The target is the IIA component of a bacterial PTS system: MTEEQEKFMEENVFPIISLAGESKSLAYEALRLAKENKFDEAEEKMKEADSLLLKSHEFQTNLISREADGEKIEITMLFVHAQDHLMTAMSEKNLIKEMIDILKQK

The starting design is an 86-residue minibinder: SMSREELRREQRQRLEALAVAKELLHRAFNLAIEAAKIIRKGGADEEFFDRVFGTLDALARRVRGNPDARALVERVIALLRELERA

The two are predicted to dock like this:
């Protein structure tokens, strides 16, 4: 991989993975807090998780827009991995949100 | 030992398999999220859970060749089992 490709990955792809992973961790922490009936703390963690997922998604949207505008973006297994991380983190957070809502009803 | 052509073909097959697994994961998560909404509204009975878990089990079998996807579907099943017991 060239030095230019490495810089591209560091600036455009790695943030997707890092932010999605941190968001997923916060969502599972929120679930743990909700199981302990600490619903205000769980909501705070879910809001942080949402904020990080939005940032992760903005990186992906930026790449999609650049490709749609004609920029040739090299698809790598790392890029595919980053998209998978974002997709699964979003899905896990959404399911956890529903679980927390059920726990609040008791 | 593998030619460049064989390596490119193998990578395309891997990407196609990942796309299929991604679609099946989307279906599993969407089913689980909708099921959780029905559970919250009090609309879930034993027959409902049997249908939902039957579908999730079928999806898990379809992704059996992708260990990461299989593990995620199994996690979805485990999370919904927690809701069933609640």
């Amino acid at each position: 991989m060239t030095e230019e490709q490495e810089k591209f990955m560091e600036e455009n792809v790695f943030p997707i993975i890092s932010l999605a992973g941190e968001s997923k961790s916060l969502a599972y922490e929120a679930l743990r807090l909700a199981k302990e009936n600490k619903f205000d703390e769980a909501e705070e963690k879910m809001k942080e998780a949402d904020s990080l997922l939005l940032k992760s998604h903005e990186f992906q949207t930026n790449l999609i827009s650049r490709e749609a505008d004609g920029e040739k973006i090299e698809i790598t297994m790392l890029f595919v991995h980053a998209q998978d991380h974002l997709m699964t983190a979003m899905s896990e957070k959404n399911l956890i949100k529903e679980m927390i809502d059920i726990l609040k009803q008791k | 030992s593998m030619s460049r052509e064989e390596l490119r073909r193998e990578q395309r097959q891997r990407l196609e398999a990942l796309a299929v697994a991604k679609e099946l994961l989307h279906r599993a998560f969407n089913l689980a999220i909708e099921a959780a909404k029905i559970i919250r509204k009090g609309g879930a009975d034993e027959e409902f859970f049997d249908r939902v878990f039957g579908t999730l089990d079928a999806l898990a079998r379809r992704v059996r060749g992708n260990p990461d996807a299989r593990a995620l579907v199994e996690r979805v099943i485990a999370l919904l089992r927690e809701l069933e017991r609640a």

The site is largely helical. The target presents nonpolar side chains, including Met77, Met87, Leu95, Met99 and Ile102, among charged ones such as Lys35, Asp84, Glu92 and Glu98. The binder lays its first and third helices against this surface. All structures and binding effects described here are computed predictions, not laboratory measurements. Each step mutates the working design, meaning the best binder so far.

## Step 1: Ile33 and Arg75

Isoleucine 33 is mutated to leucine and arginine 75 to histidine. Ile33 rests on the target's Asn94 and Leu95, and Arg75 forms a salt bridge with its Glu92. The variant is predicted to bind less tightly than the working design and is set aside. Leu33 lies against target Glu98, while His75 hydrogen-bonds to target Tyr28. The cost may come from losing either the salt bridge or the Leu95 contact.

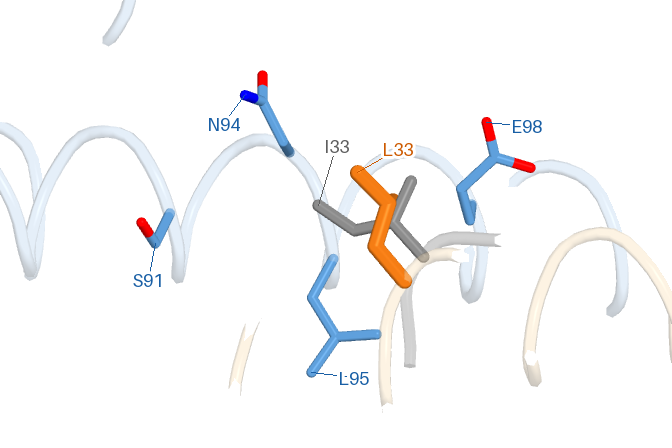
Isoleucine 33 to leucine, with the old side chain gray, the new one orange, and target Ser91, Asn94, Leu95 and Glu98 blue. In every panel, a dashed line is a polar contact in that particular model; some don't hold up in repeat predictions, and the text doesn't count them.

## Step 2: Lys22

Lysine 22, which lies against target Met87, is mutated to leucine. The mutation sharply lowers predicted affinity, and the binder can no longer be placed reliably on the target. Leucine might seem a natural partner for methionine, but target Asp84 is also close, and the position probably needs a polar tip.

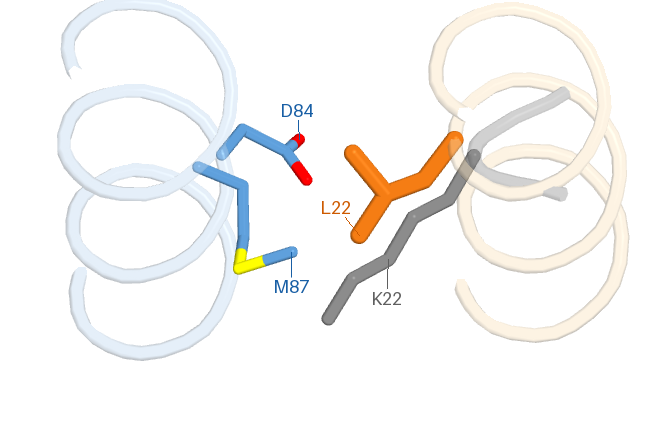
Lysine 22 to leucine, beside target Asp84 and Met87.

## Step 3: Leu15 and Lys22

Leucine 15 to methionine is combined with lysine 22 to leucine. The original residues touch target Met77 and Met87, respectively. The result is far poorer predicted binding, with no dependable model of the complex. Leu22 alone is enough for such a loss, so little can be learned about Met15.

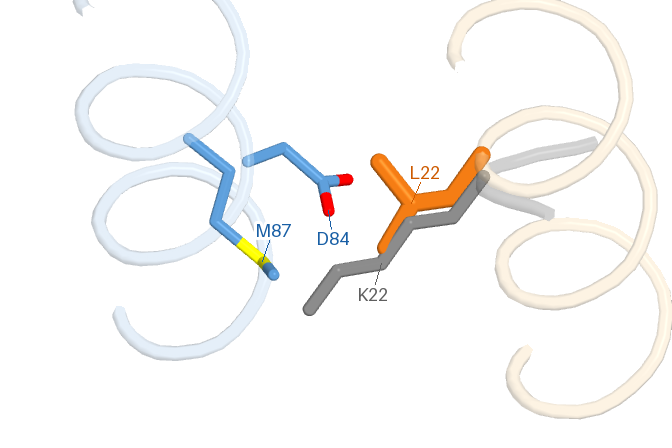
Lysine 22 to leucine in the double mutant, with target Asp84 and Met87.

## Step 4: Arg40

Arginine 40 is mutated to methionine. The arginine lies across the target's Asp101, Ile102 and Gln105, with a backbone hydrogen bond to the last. In predicted binding, the variant is far inferior to the working design. Its placement is uncertain, so the cause can only be inferred: a positive charge may be useful near target Glu98 and Asp101.

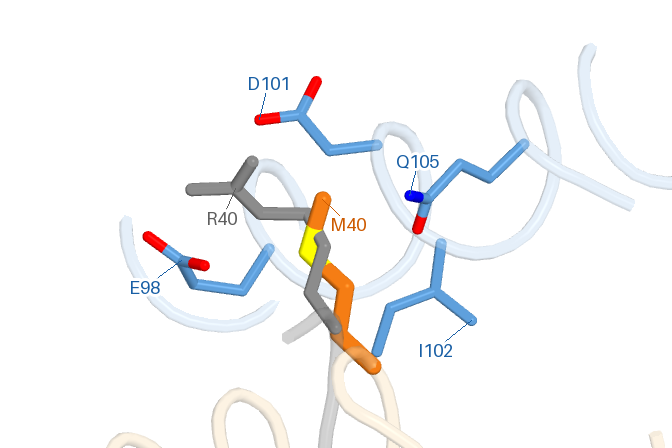
Arginine 40 to methionine, with target Glu98, Asp101, Ile102 and Gln105.

## Step 5: Leu79 and Leu83

Leucine 79 is mutated to proline and leucine 83 to phenylalanine. Leu79 covers target Leu95 and Met99, and Leu83 covers target Met99 and Ile102. Computed binding is much lower, and no reliable arrangement emerges. Proline lacks the amide hydrogen that a helix needs and plausibly distorts the third helix, although crowding by phenylalanine may contribute.

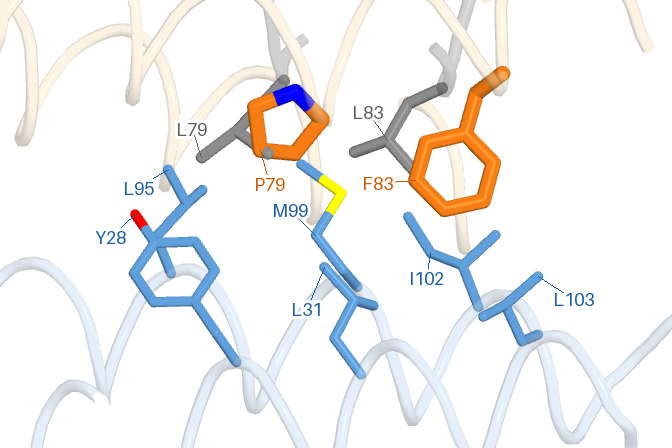
Leucine 79 to proline and leucine 83 to phenylalanine, with target Tyr28, Leu31, Leu95, Met99, Ile102 and Leu103.

## Step 6: Leu72 and Ala86

Leucine 72 is mutated to aspartate and alanine 86 to valine. Leu72, in the third helix, touches target Thr88, while the terminal Ala86 has no steady partner. With both introduced, predicted binding improves, and the variant becomes the working design.

Val86 meets target Lys106. Elsewhere, binder Phe29 gains contact with target Thr88, and binder Leu79 with target Tyr28. Asp72 sits near the like charge of target Glu92, which should be unfavorable. The added packing may outweigh that repulsion, but neither mutation can be credited separately.

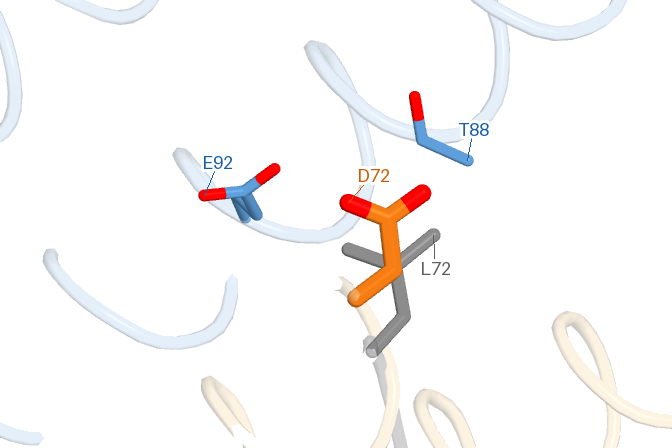
Leucine 72 to aspartate, near target Thr88 and Glu92.

## Step 7: Lys22

Lysine 22, now resting against target Asp84, is mutated to glutamine. The variant is predicted to bind about as tightly as the working design and is not kept. Gln22 also lies against Asp84, suggesting that a neutral polar side chain can stand in for the charged one.

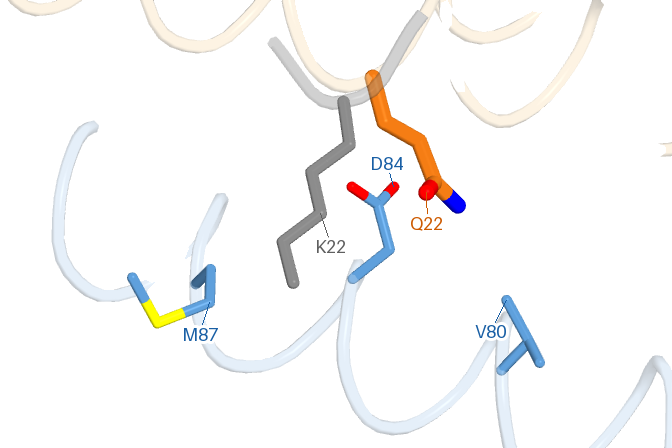
Lysine 22 to glutamine, with target Val80, Asp84 and Met87.

## Step 8: Phe29 and Lys37

Phenylalanine 29 is mutated to tryptophan and lysine 37 to leucine. Phe29 sits over the target's Thr88, Ser91 and Glu92, and Lys37 against its Glu98. The pair lowers modelled affinity.

Both new residues keep those contacts, and Trp29 also reaches target Leu95. Binder Val86 gains a backbone hydrogen bond to target Lys106, while binder Arg40 loses its own to target Gln105. The larger ring may shift the binder, or removing a positive charge beside Glu98 may be costly.

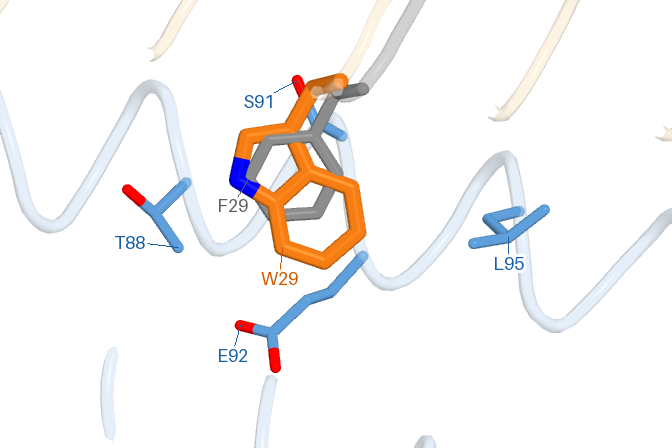
Phenylalanine 29 to tryptophan, with target Thr88, Ser91, Glu92 and Leu95.

## Step 9: Leu18 and Phe29

Leucine 18 is mutated to tyrosine and phenylalanine 29 to asparagine. Leu18 only grazes target Met77, whereas Phe29 spans target Thr88, Ser91 and Glu92. The net prediction is poorer binding. Tyr18 reaches target Val80, and Asn29 hydrogen-bonds to Ser91 but loses the ring's other partners. A small polar group probably cannot replace a broad aromatic face, though the tyrosine may share responsibility.

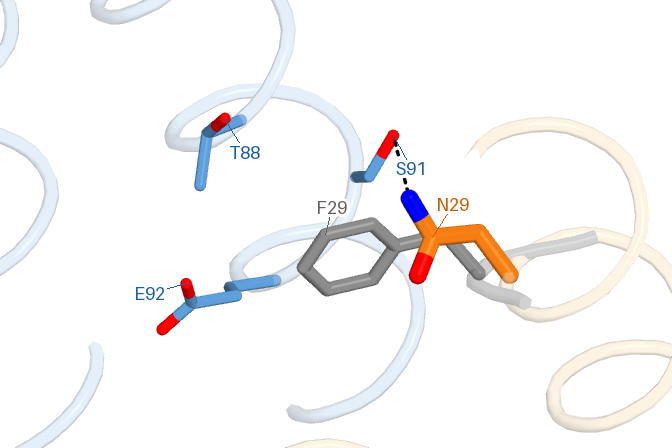
Phenylalanine 29 to asparagine, with target Thr88, Ser91 and Glu92.

## Step 10: Leu18 and Ala36

Leucine 18 is mutated to isoleucine and alanine 36 to tryptophan. Leu18 brushes target Met77, and Ala36 sits against target Glu98. The variant is expected to be a far weaker binder than the working design. No trustworthy complex is available to inspect, but tryptophan probably cannot fit where a methyl group suffices. The milder change at position 18 is a less likely cause.

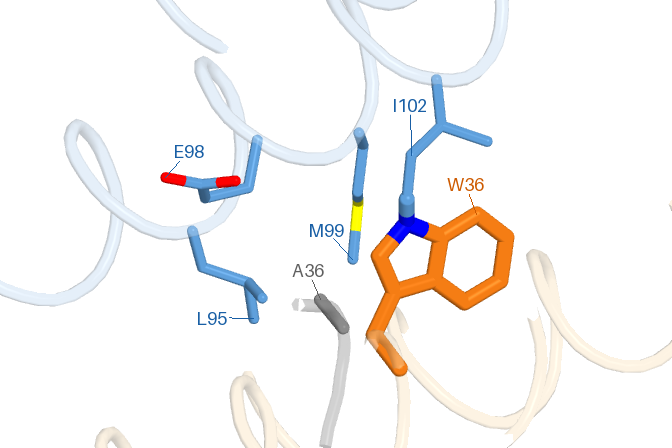
Alanine 36 to tryptophan, with target Leu95, Glu98, Met99 and Ile102.

## Step 11: Arg40 and Val86

Arginine 40 is mutated to leucine and valine 86 to tryptophan. Arg40 now forms a salt bridge with target Glu98 in addition to its earlier contacts, and Val86 touches target Lys106. Predicted binding holds steady, and neither mutation is carried forward.

Leu40 keeps the arginine's contacts except for the salt bridge. Trp86 spreads over the target's Lys35, Met99, Ile102 and Leu103 and makes a backbone hydrogen bond to Lys106, while binder Leu25 gains contact with target Met87. Arginine is thus dispensable in this setting, unlike in step 4, perhaps because the new packing offsets its loss.

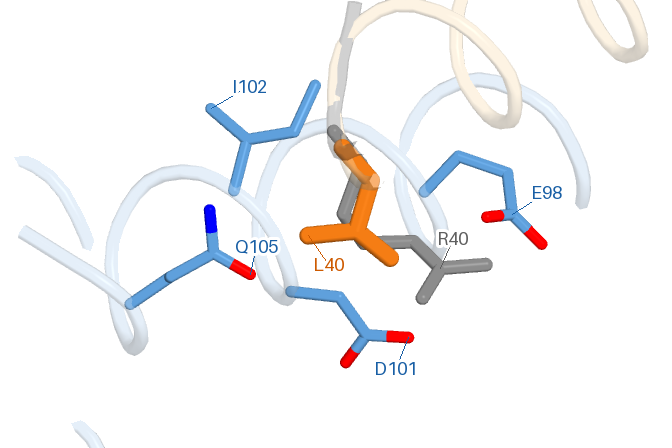
Arginine 40 to leucine, with target Glu98, Asp101, Ile102 and Gln105.

## Step 12: Arg14

Arginine 14, which touches target Met77 from early in the first helix, is mutated to isoleucine. With this change, computed binding is left essentially unchanged, and the arginine stays. Ile14 touches the same methionine, so this peripheral contact seems to depend little on charge.

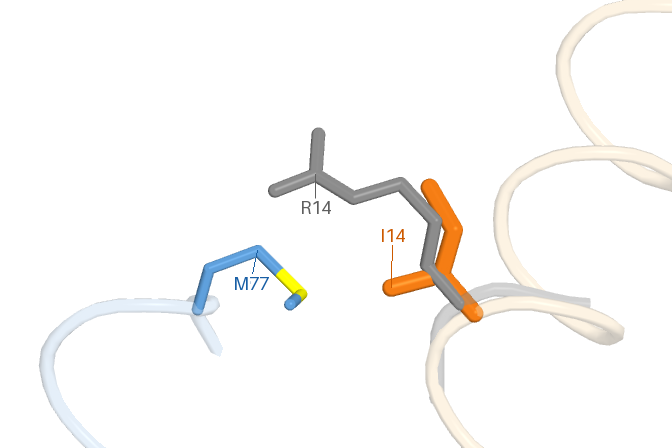
Arginine 14 to isoleucine, beside target Met77.

## Step 13: Leu25 and His26

Leucine 25 is mutated to valine and histidine 26 to glutamine. These first-helix neighbors make only glancing contact with target Thr88 and Met87, respectively. The variant is predicted to bind more tightly and becomes the working design. Val25 still scarcely reaches Thr88, but Gln26 settles against Met87. Flexible glutamine may fit this surface better than a rigid ring, although the smaller valine could also help.

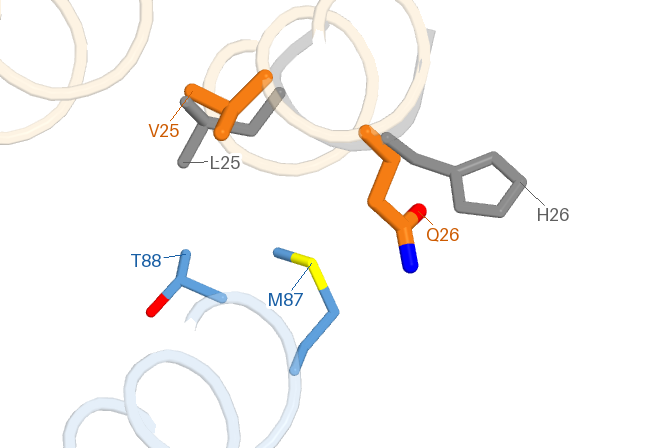
Leucine 25 to valine and histidine 26 to glutamine, with target Met87 and Thr88.

## Step 14: Lys22

Lysine 22 is mutated to glutamine in this new setting, where the lysine touches target Asp84 and Met87 and forms a salt bridge with the aspartate. The mutation raises predicted affinity and is kept.

Gln22 retains both neighbors and trades the salt bridge for a hydrogen bond to target Thr88. Binder Leu18 now meets target Val80, and binder Asp72 is no longer close to target Glu92, although binder Arg40 loses its salt bridge to target Glu98. The same mutation is neutral in step 7, so its benefit depends on the changes at positions 25 and 26, which may let the helix seat differently.

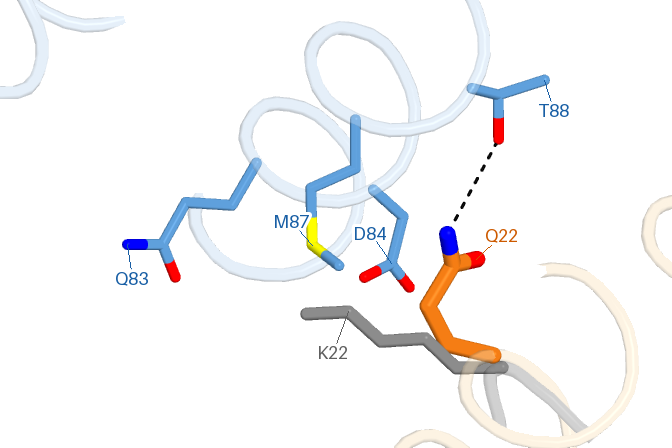
Lysine 22 to glutamine, with target Gln83, Asp84, Met87 and Thr88.

## Step 15: Gln22 and Val86

Glutamine 22 is returned to lysine and valine 86 to alanine. Gln22 engages the target's Asp84, Met87 and Thr88, and Val86 its Leu103 and Lys106. The outcome is poorer predicted binding, so the working design stands.

Lys22 regains the Asp84 salt bridge but leaves Met87 and Thr88, and Ala86 offers only a backbone hydrogen bond to Lys106. Binder Leu18 loses target Val80, and binder Phe29 loses target Thr88 and Leu95. The new polar bonds apparently do not repay the lost contacts.

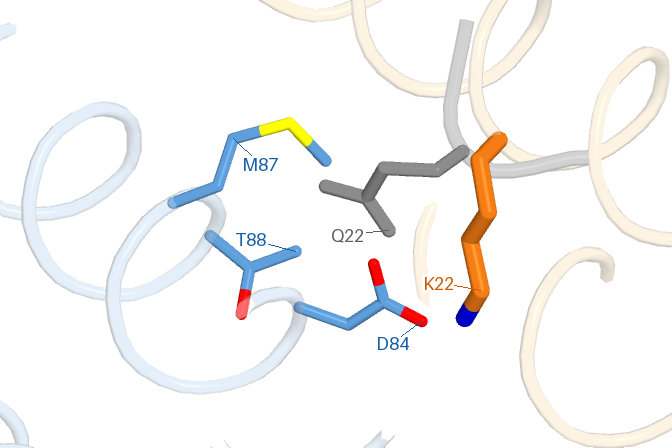
Glutamine 22 to lysine, with target Asp84, Met87 and Thr88.

## Step 16: Arg40 and Leu79

Arginine 40 is mutated to glutamine and leucine 79 to proline. Arg40 contacts the target's Asp101, Ile102 and Gln105, and Leu79 its Tyr28, Leu95 and Met99. In modelled binding, the variant falls far below the working design and cannot be positioned with confidence. As in step 5, proline within a helix is the natural suspect, but losing the arginine may also matter.

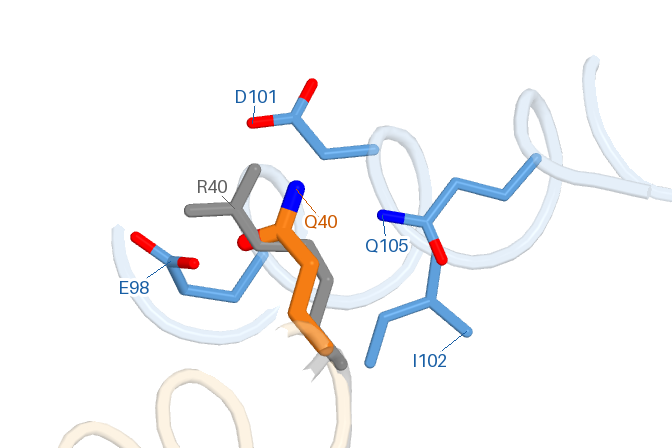
Arginine 40 to glutamine, with target Glu98, Asp101, Ile102 and Gln105.

## Step 17: Leu83

Leucine 83, which rests on target Met99 and Ile102, is mutated to methionine. Predicted binding is about level, and leucine is retained. Met83 keeps both contacts and adds target Leu103. Its longer reach may be balanced by the cost of ordering a more flexible side chain.

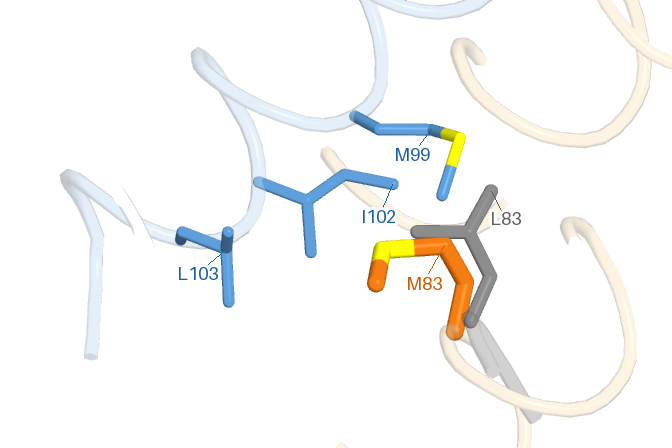
Leucine 83 to methionine, with target Met99, Ile102 and Leu103.

## The resulting interface

The best design overall is the one reached in step 14: SMSREELRREQRQRLEALAVAQELVQRAFNLAIEAAKIIRKGGADEEFFDRVFGTLDALARRVRGNPDARADVERVIALLRELERV

It carries lysine 22 to glutamine, leucine 25 to valine, histidine 26 to glutamine, leucine 72 to aspartate and alanine 86 to valine. It is predicted to bind far better than the starting design, and its interface is modelled with confidence.

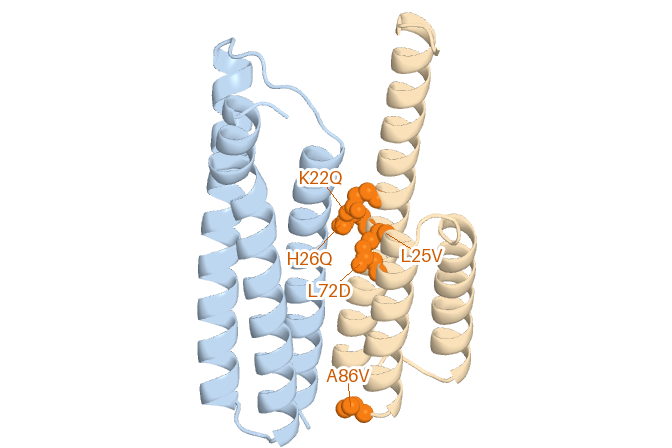
The whole final complex, with the target pale blue, the binder pale orange and the side chains that differ from the start as orange spheres.

The predictions favor a binder that covers the target's Leu95, Met99 and Ile102 with nonpolar side chains, here Phe29, Ala32, Ile33, Ile39, Leu79 and Leu83. Methionine serves equally at binder position 83, and valine at 86 extends the cover to target Leu103 and Lys106. Around target Met87 they favor neutral polar residues: with valine at 25, the binder's Gln22 and Gln26 lie against the methionine and hydrogen-bond to target Thr88 and Ser91, respectively. At the margins, binder Arg75 and Glu82 pair with target Glu92 and Lys35, and arginine remains the safest choice at 40.

The predictions argue most directly against leucine at binder position 22 and methionine at 40. On the weaker evidence of paired mutations, they also discourage proline at 79, a bulky residue in place of Ala36, and either tryptophan or asparagine in place of Phe29.